Mutating a nanobody against an archaeal HK97 gp10 family protein

The starting design was a 121-residue nanobody, modelled with all three CDR loops and part of its framework against an HK97 gp10 family phage protein from Archaea. Nothing here rests on binding measurements; every structure and outcome was computed.

Target sequence: MYNWEDRVFRYGRGKIMISAETFRDAYRIIKESARNGNYIYYSEVMDKLKRLGHRKINRGTIGGIVGEVSIMVANSTNPSVYPSAIVVKKNSIEPGKGFWGLDRGTNPPSMVPPDKRREALSEYQETVFSRVDEW

Starting nanobody: QVQLVESGGGLVQAGGSLRLSCAASGFSISNYSMHWYRQAPGKEREWVAAISRDGSTTHYADSVKGRFTISRDNAKNTVYLQMNSLKPEDTAVYYCNVDGWTSGGNYFDYWGQGTQVTVSA

The predicted pose of the binder on its target:
Amino acid sequence: MYNWEDRVFRYGRGKIMISAETFRDAYRIIKESARNGNYIYYSEVMDKLKRLGHRKINRGTIGGIVGEVSIMVANSTNPSVYPSAIVVKKNSIEPGKGFWGLDRGTNPPSMVPPDKRREALSEYQETVFSRVDEW
Amino acid sequence: QVQLVESGGGLVQAGGSLRLSCAASGFSISNYSMHWYRQAPGKEREWVAAISRDGSTTHYADSVKGRFTISRDNAKNTVYLQMNSLKPEDTAVYYCNVDGWTSGGNYFDYWGQGTQVTVSA
């Protein structure tokens, strides 16, 4: 059971508060997709969150929302699992660039050399699926 | 205000050494992995080295392994790049970079202005 908290994200000169419930629901959406063995698009996560009544869900905030899910899970799993690895850009199996900025957990994406990221990505994604009952 | 300032560049003969520094302000580097990149004239910027938040893990581009060492001093809010056995192909502007975030923090993608390293044959 994760203890989700409200977070303030800063974008340029602005601030956006995202509720704990938004992170909890994003986690559940990603986990359901992982249980089914499916990647999920950022647009699908956004659509599902909007249908649940969450506000401030858009292209500018979704990366931070799914990144926070990964930070929480990575801090609570050993070796770390990064669920946002399976949240991917449309027509791709690649997450957005923000994934490679995650710097928490036991094997953080931020420490993967750029020329090794393609190989590392498939390993991150495999652990999301294969260890879905652990996170 | 987040700021990264590189220093320590200069002209050096092949085989020589330089130590670069990256002083950070406006945030604590202790919360982030830190990186060095470089860009030679007419080429794309290339990644050089990374160091984890506590300094326990480092990675290097193949072209610099064994010659360059990244380190950090979190108390001084500074990252270093020790460059040994320098070659003319190491000639470039060297940049410090933070690209990451923490729980409840900002997503950061900041770069310094760079410091020139020139290695003469």
């Amino acid at each position: 059971m994760y203890n989700w908290e409200d977070r303030v994200f800063r974008y340029g000169r602005g601030k956006i508060m995202i509720s704990a419930e938004t992170f909890r629901d994003a986690y559940r959406i990603i986990k359901e997709s992982a249980r089914n063995g499916n990647y999920i698009y950022y647009s699908e996560v956004m659509d599902k969150l909007k249908r649940l009544g969450h506000r401030k869900i858009n292209r500018g905030t979704i990366g931070g929302i799914v990144g926070e899910v990964s930070i929480m899970v990575a801090n609570s799993t050993n070796p770390s699992v990064y669920p946002s690895a399976i949240v991917v850009k449309k027509n791709s199996i690649e997450p957005g660039k923000g994934f490679w900025g995650l710097d928490r957990g036991t094997n953080p994406p931020s420490m993967v050399p750029p020329d090794k990221r393609r190989e590392a990505l498939s390993e991150y994604q495999e652990t999301v699926f294969s260890r879905v009952d652990e996170w | 205000q987040v700021q990264l300032v590189e220093s320590g560049g200069g002209l050096v003969q092949a085989g020589g050494s330089l130590r670069l520094s990256c002083a950070a302000s406006g945030f604590s580097i202790s919360n982030y992995s830190m990186h060095w990149y470089r860009q030679a004239p007419g080429k794309e910027r290339e990644w050089v080295a990374a160091i984890s938040r506590d300094g326990s893990t480092t990675h290097y581009a193949d072209s610099v392994k064994g010659r360059f060492t990244i380190s950090r001093d979190n108390a001084k809010n500074t990252v270093y790049l020790q460059m040994n056995s320098l070659k003319p192909e190491d000639t470039a502007v060297y940049y410090c970079n933070v690209d990451g975030w923490t729980s409840g923090g900002n997503y950061f993608d900041y770069w310094g202005q760079g410091t020139q390293v020139t290695v003469s044959a």

Numbering runs sequentially along each chain, without an antibody scheme. The nanobody's CDR2 gathered Ala50, Ser52, Thr57 and His59 around target Met111, while framework Trp47 lay against target Pro113 and Pro114. Asn31 and Ser33 in CDR1 hydrogen-bonded to target Arg104 and Ser110, respectively. From CDR3, Trp101 rested on a patch including target Gly63 and Gly64, Ser103 hydrogen-bonded to target Arg7 and Glu68, and Asp109 formed a salt bridge with target Lys97.

Each step tested a mutation on the current lead, the best design up to that point.

Step 1. N106P replaced a CDR3 asparagine that only grazed target Arg10. The variant came out behind in the prediction, and the starting design remained the lead. No reliable pose emerged. Proline restricts the backbone and lacks an amide hydrogen, so it may have disturbed the shape of the loop.

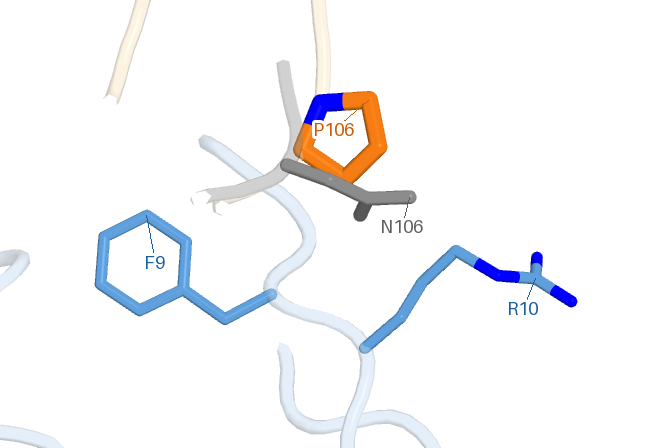
N106P is shown beside target Phe9 and Arg10, with the old side chain gray, the new one orange and target residues blue. Each close-up shows one of several predicted models, with close polar atoms joined by dashes; a bond that most other predictions lack is treated as absent in the text.

Step 2. I51Y put a tyrosine into CDR2, where Ile51 had made only glancing contact with target Met111. This was predicted to impair binding severely and was dropped. The complex could not be modelled with confidence. This position usually points into a nanobody's core, so the larger ring may have displaced the neighbors that held Met111.

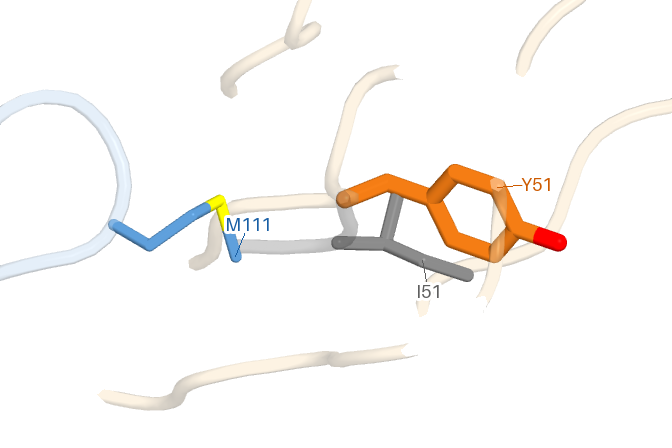
The view shows I51Y with target Met111.

Step 3. D99Y changed a CDR3 aspartate that lay at the edge of contact with target Gly101. It came out far ahead in the prediction and became the current lead. Tyr99 packed against target Trp100 and Gly101 and hydrogen-bonded to the backbone of target Lys97 and Gly98. Those contacts may have contributed, but so may the removal of a carboxylate, which is costly to bury without a partner.

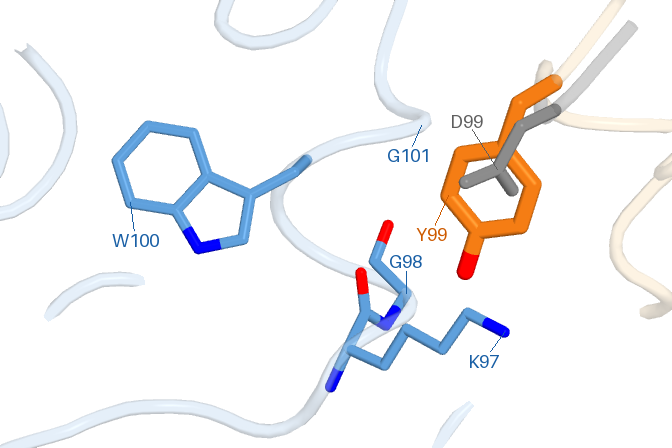
D99Y is drawn with target Lys97, Gly98, Trp100 and Gly101.

Step 4. R53K shortened a CDR2 arginine that hydrogen-bonded to the backbone of target Asp103 and leaned on target Arg104, despite their like charges. The swap was computed to be highly unfavorable and was discarded. It gave no trustworthy pose. Since lysine kept the charge, the important feature was probably arginine's flat guanidinium group, which can donate several hydrogen bonds and stack on another arginine.

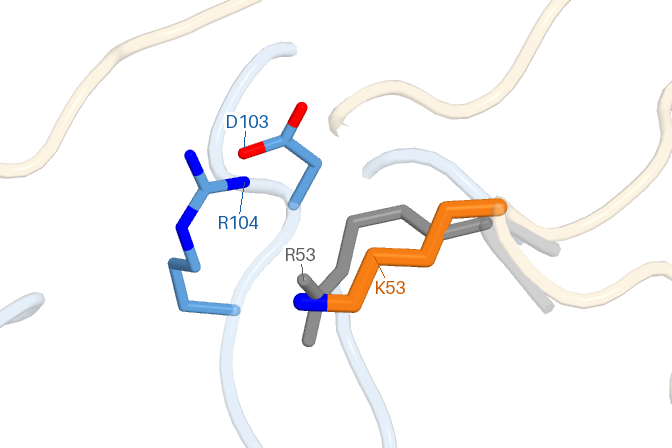
R53K appears next to target Asp103 and Arg104.

Step 5. Y99L revisited the tyrosine that packed on target Trp100 and Gly101 and bonded to the backbone of target Lys97 and Gly98. Leucine was predicted to improve binding and took over as the current lead. It kept the packing without the hydrogen bonds, which suggests they had been dispensable. The binder's Trp101 gained packing and a hydrogen bond at target Gly98 while losing contacts with target Ile71 and Gly101. Binder Arg53 also settled against target Asp103, and Gly104 lost a bond to target Glu68. The smaller side chain may have let the loop seat itself better.

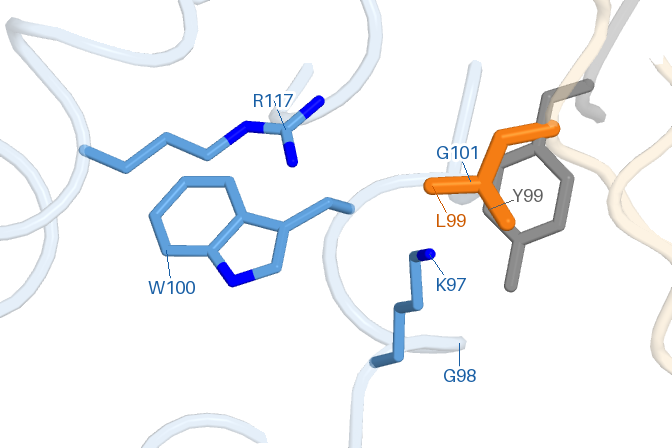
Y99L is shown among target Lys97, Gly98, Trp100, Gly101 and Arg117.

Step 6. G104E added a side chain to a CDR3 glycine that shared a backbone-to-backbone hydrogen bond with target Arg10. The mutation was expected to help and was carried forward, so the current lead now held Leu99 and Glu104. The glutamate preserved that bond, packed on target Phe9 and Arg10, and formed salt bridges with target Arg10 and Lys15. An acid suited these basic strands, apparently enough to outweigh losing the bridge between binder Asp109 and target Lys97.

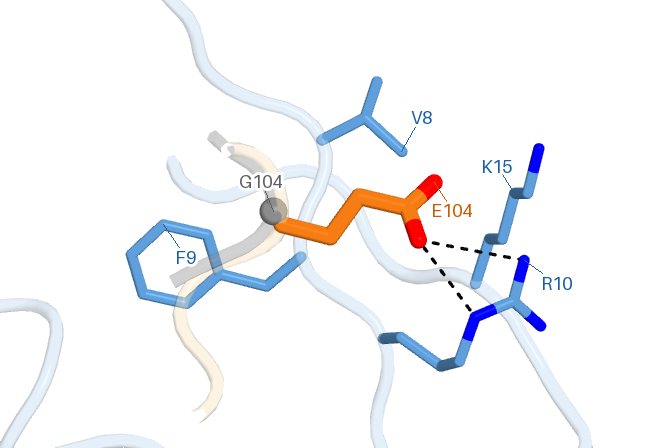
G104E is pictured with target Val8, Phe9, Arg10 and Lys15.

Step 7. W101Y exchanged the CDR3 tryptophan that covered target Gly63, Gly64 and Gly98 and hydrogen-bonded to the Gly98 backbone. The prediction put tyrosine behind, so tryptophan stayed. Tyr101 still lay on all three glycines but missed the hydrogen bond, and binder Ser33 lost its packing on target Met111. Glycines leave a helix's backbone exposed, and the indole probably suited that surface by offering both a broad face and a well-placed donor.

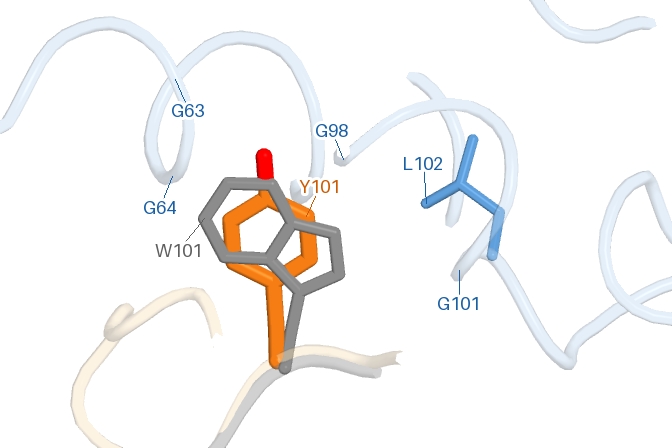
W101Y is drawn against target Gly63, Gly64, Gly98, Gly101 and Leu102.

Step 8. H35R lengthened a CDR1 residue that hydrogen-bonded to the backbone of target Ser110. It was expected to hurt badly and was not kept. Arg35 retained the bond but brought a positive charge close to target Arg117. Binder Ser33 no longer packed on target Ser110 or Met111, although His59 gained a bond to the Met111 backbone. Repulsion and crowding were the likely causes.

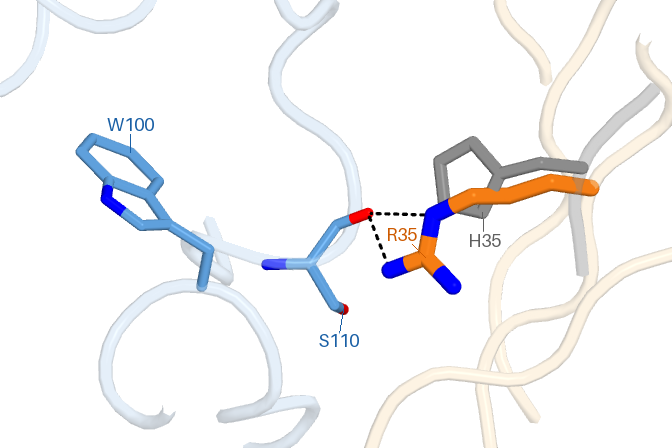
H35R is shown with target Trp100 and Ser110.

Step 9. G100N gave a side chain to a CDR3 glycine that only brushed target Gly101. This variant fell far behind in the prediction, leaving the lead unchanged. Asn100 hydrogen-bonded to target Asp103 and the Gly101 backbone, binder Trp101 picked up extra packing, and the bridge from Asp109 to target Lys97 returned. However, binder Ser33 lost a hydrogen bond to target Asp103 and its packing on target Ser110 and Met111. The asparagine may have competed with Ser33 or forced the loop out of a shape that needed glycine.

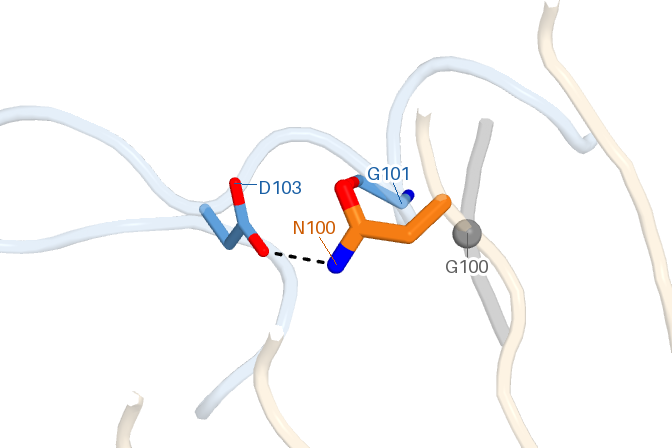
The close-up shows G100N with target Gly101 and Asp103.

Step 10. N31P altered a CDR1 residue whose backbone hydrogen-bonded to target Arg104. The predicted effect was neutral, and the lead kept Asn31. Pro31 made the same bond, though binder Arg53 stopped packing on target Asp103. A contact through the main chain presumably asked little of the side chain.

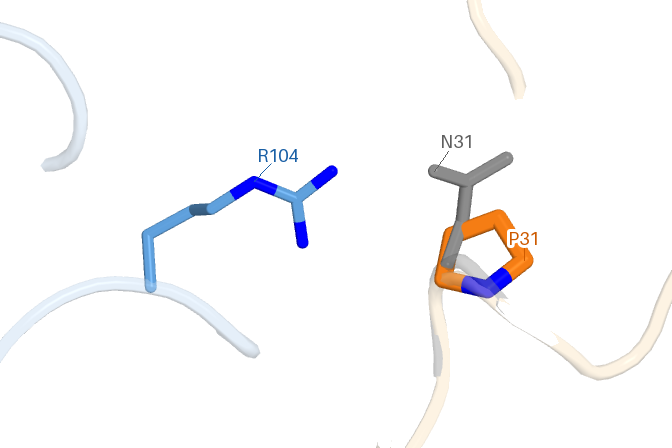
N31P appears alongside target Arg104.

Step 11. S33R replaced a small CDR1 residue that hydrogen-bonded to target Asp103 and Ser110 and nestled against target Ser110 and Met111. A large impairment of binding was predicted, so serine was retained. The variant had no dependable pose. Arginine might in principle have paired with the target's aspartate, but there was probably no room for it in so close a fit.

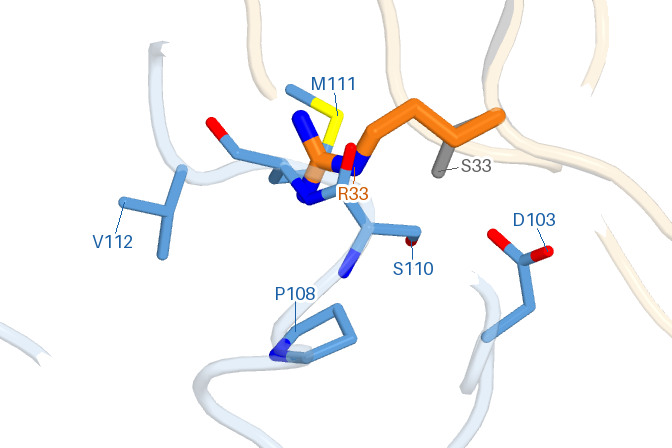
S33R, laid onto the earlier design's pose, is shown with target Asp103, Pro108, Ser110, Met111 and Val112.

Step 12. L99G removed the CDR3 side chain that packed on target Trp100 and Gly101. It came out about level in the prediction, and leucine stayed in the lead. Gly99 made only faint contact with target Gly101 and Asp103, so leucine's packing did not seem essential. Taken with steps 3 and 5, this suggested that the gains at position 99 came mostly from shedding aspartate and then avoiding tyrosine's bulk.

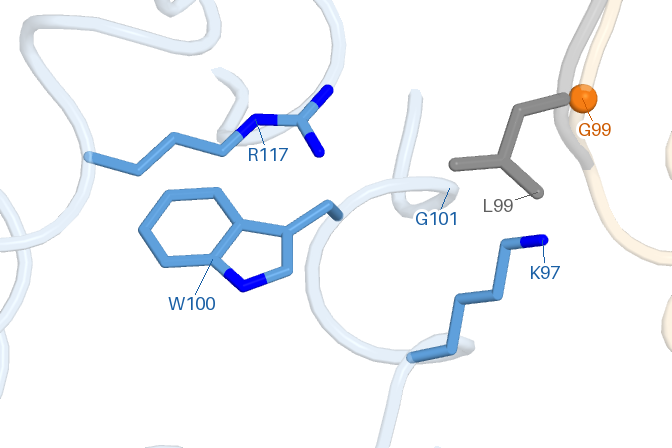
L99G is drawn with target Lys97, Trp100, Gly101 and Arg117.

Step 13. N106R returned to the CDR3 asparagine, which by now hydrogen-bonded to the backbone of target Arg10. Predicted binding hardly changed, and the mutation was not adopted. Arg106 traded the hydrogen bond for packing against that same target residue. The position seemed to allow different side chains, consistent with the proline in step 1 having caused a backbone problem.

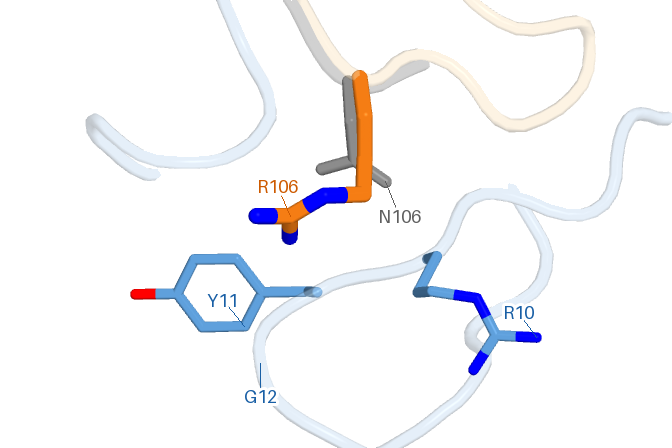
N106R is pictured near target Arg10, Tyr11 and Gly12.

Step 14. S52P changed one of the CDR2 residues packed around target Met111. Proline was computed to be unfavorable and was set aside. It still touched the methionine, and binder His59 gained a bond to that residue's backbone, but binder Ser33 and Thr57 both lost their packing on it. The rigid ring probably distorted the pocket around the methionine.

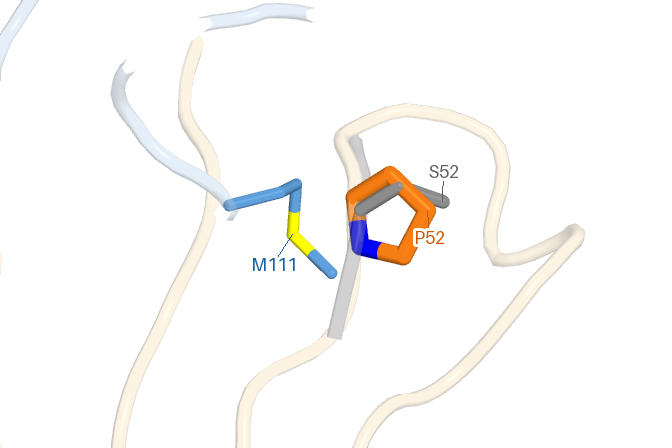
S52P is shown against target Met111.

Step 15. W101N put a small polar residue in place of the tryptophan that lay across target Gly63, Gly64 and Gly98 and bonded to the Gly98 backbone. It was expected to hurt, and the lead stood. Asn101 kept that bond, packed on target Gly101 and Leu102 and added a backbone bond to Gly101, but it no longer covered the original glycines. Binder Leu99 and Asp109 gained contacts with target Lys97, while Glu104 lost its packing on target Phe9. Tyrosine had kept the coverage and asparagine the Gly98 bond, so tryptophan's advantage probably lay in providing both.

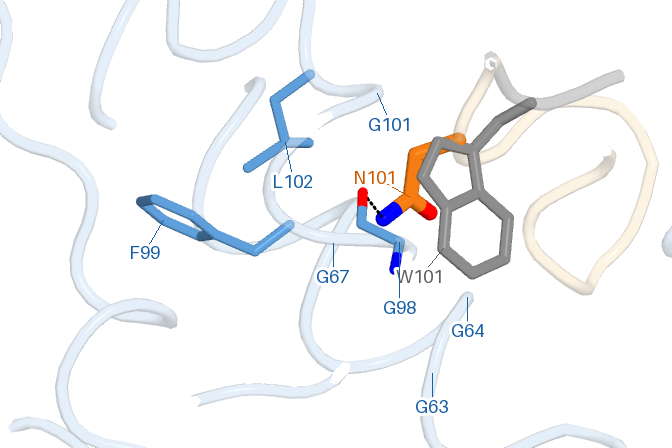
W101N is drawn among target Gly63, Gly64, Gly67, Gly98, Phe99, Gly101 and Leu102.

Step 16. S103Q enlarged a CDR3 serine whose backbone hydrogen-bonded to target Arg7. The prediction showed no real difference, so serine remained. Gln103 lacked that bond and only skimmed target Val8, suggesting that this position carried little of the interface.

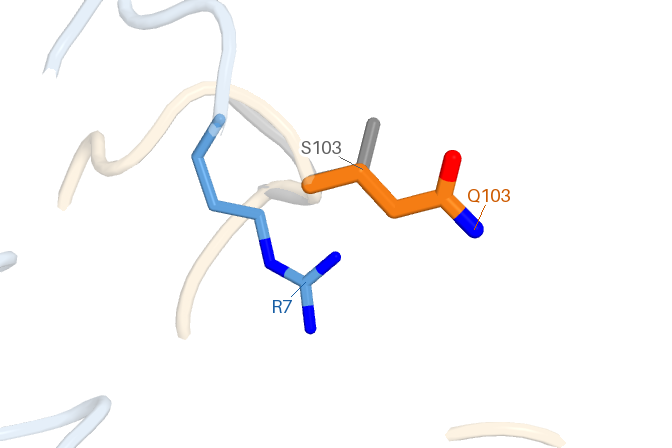
S103Q appears with target Arg7.

The best design overall was the lead from step 6, which differed from the start by D99L and G104E. It came out far ahead of the starting nanobody in the prediction, with a confidently modelled interface.

Final nanobody: QVQLVESGGGLVQAGGSLRLSCAASGFSISNYSMHWYRQAPGKEREWVAAISRDGSTTHYADSVKGRFTISRDNAKNTVYLQMNSLKPEDTAVYYCNVLGWTSEGNYFDYWGQGTQVTVSA

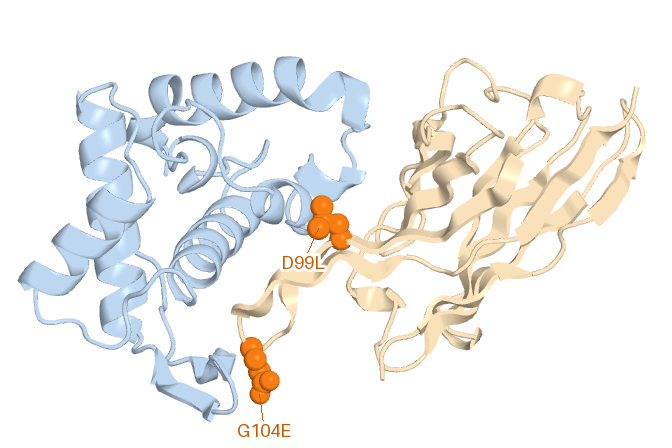
The whole final complex is shown with the target pale blue, the binder pale orange and the side chains that differ from the start as orange spheres.

For this target, the predictions favored a close fit around its Ser110 and Met111, with small serines at binder positions 33 and 52, histidine at 35 and isoleucine at 51. Binder Trp47 and Tyr37 covered the neighboring target prolines, though neither was varied. Arginine was strongly preferred to lysine at 53, facing target Asp103 and Arg104.

In CDR3, the predictions favored a modest, uncharged residue at 99, glycine at 100, tryptophan at 101 over the target's exposed glycines, and glutamate at 104 toward target Arg10 and Lys15. Binder positions 31, 103 and 106 each tolerated a substitution without gain.

The choices to avoid were aspartate at 99, added bulk at 33, 51 or 100, arginine at 35 near target Arg117, a smaller residue at 101, and proline at 52 or 106. New hydrogen bonds alone were a poor guide, since every variant that loosened binder Ser33's packing on target Met111 came out behind in the prediction, whatever it gained elsewhere.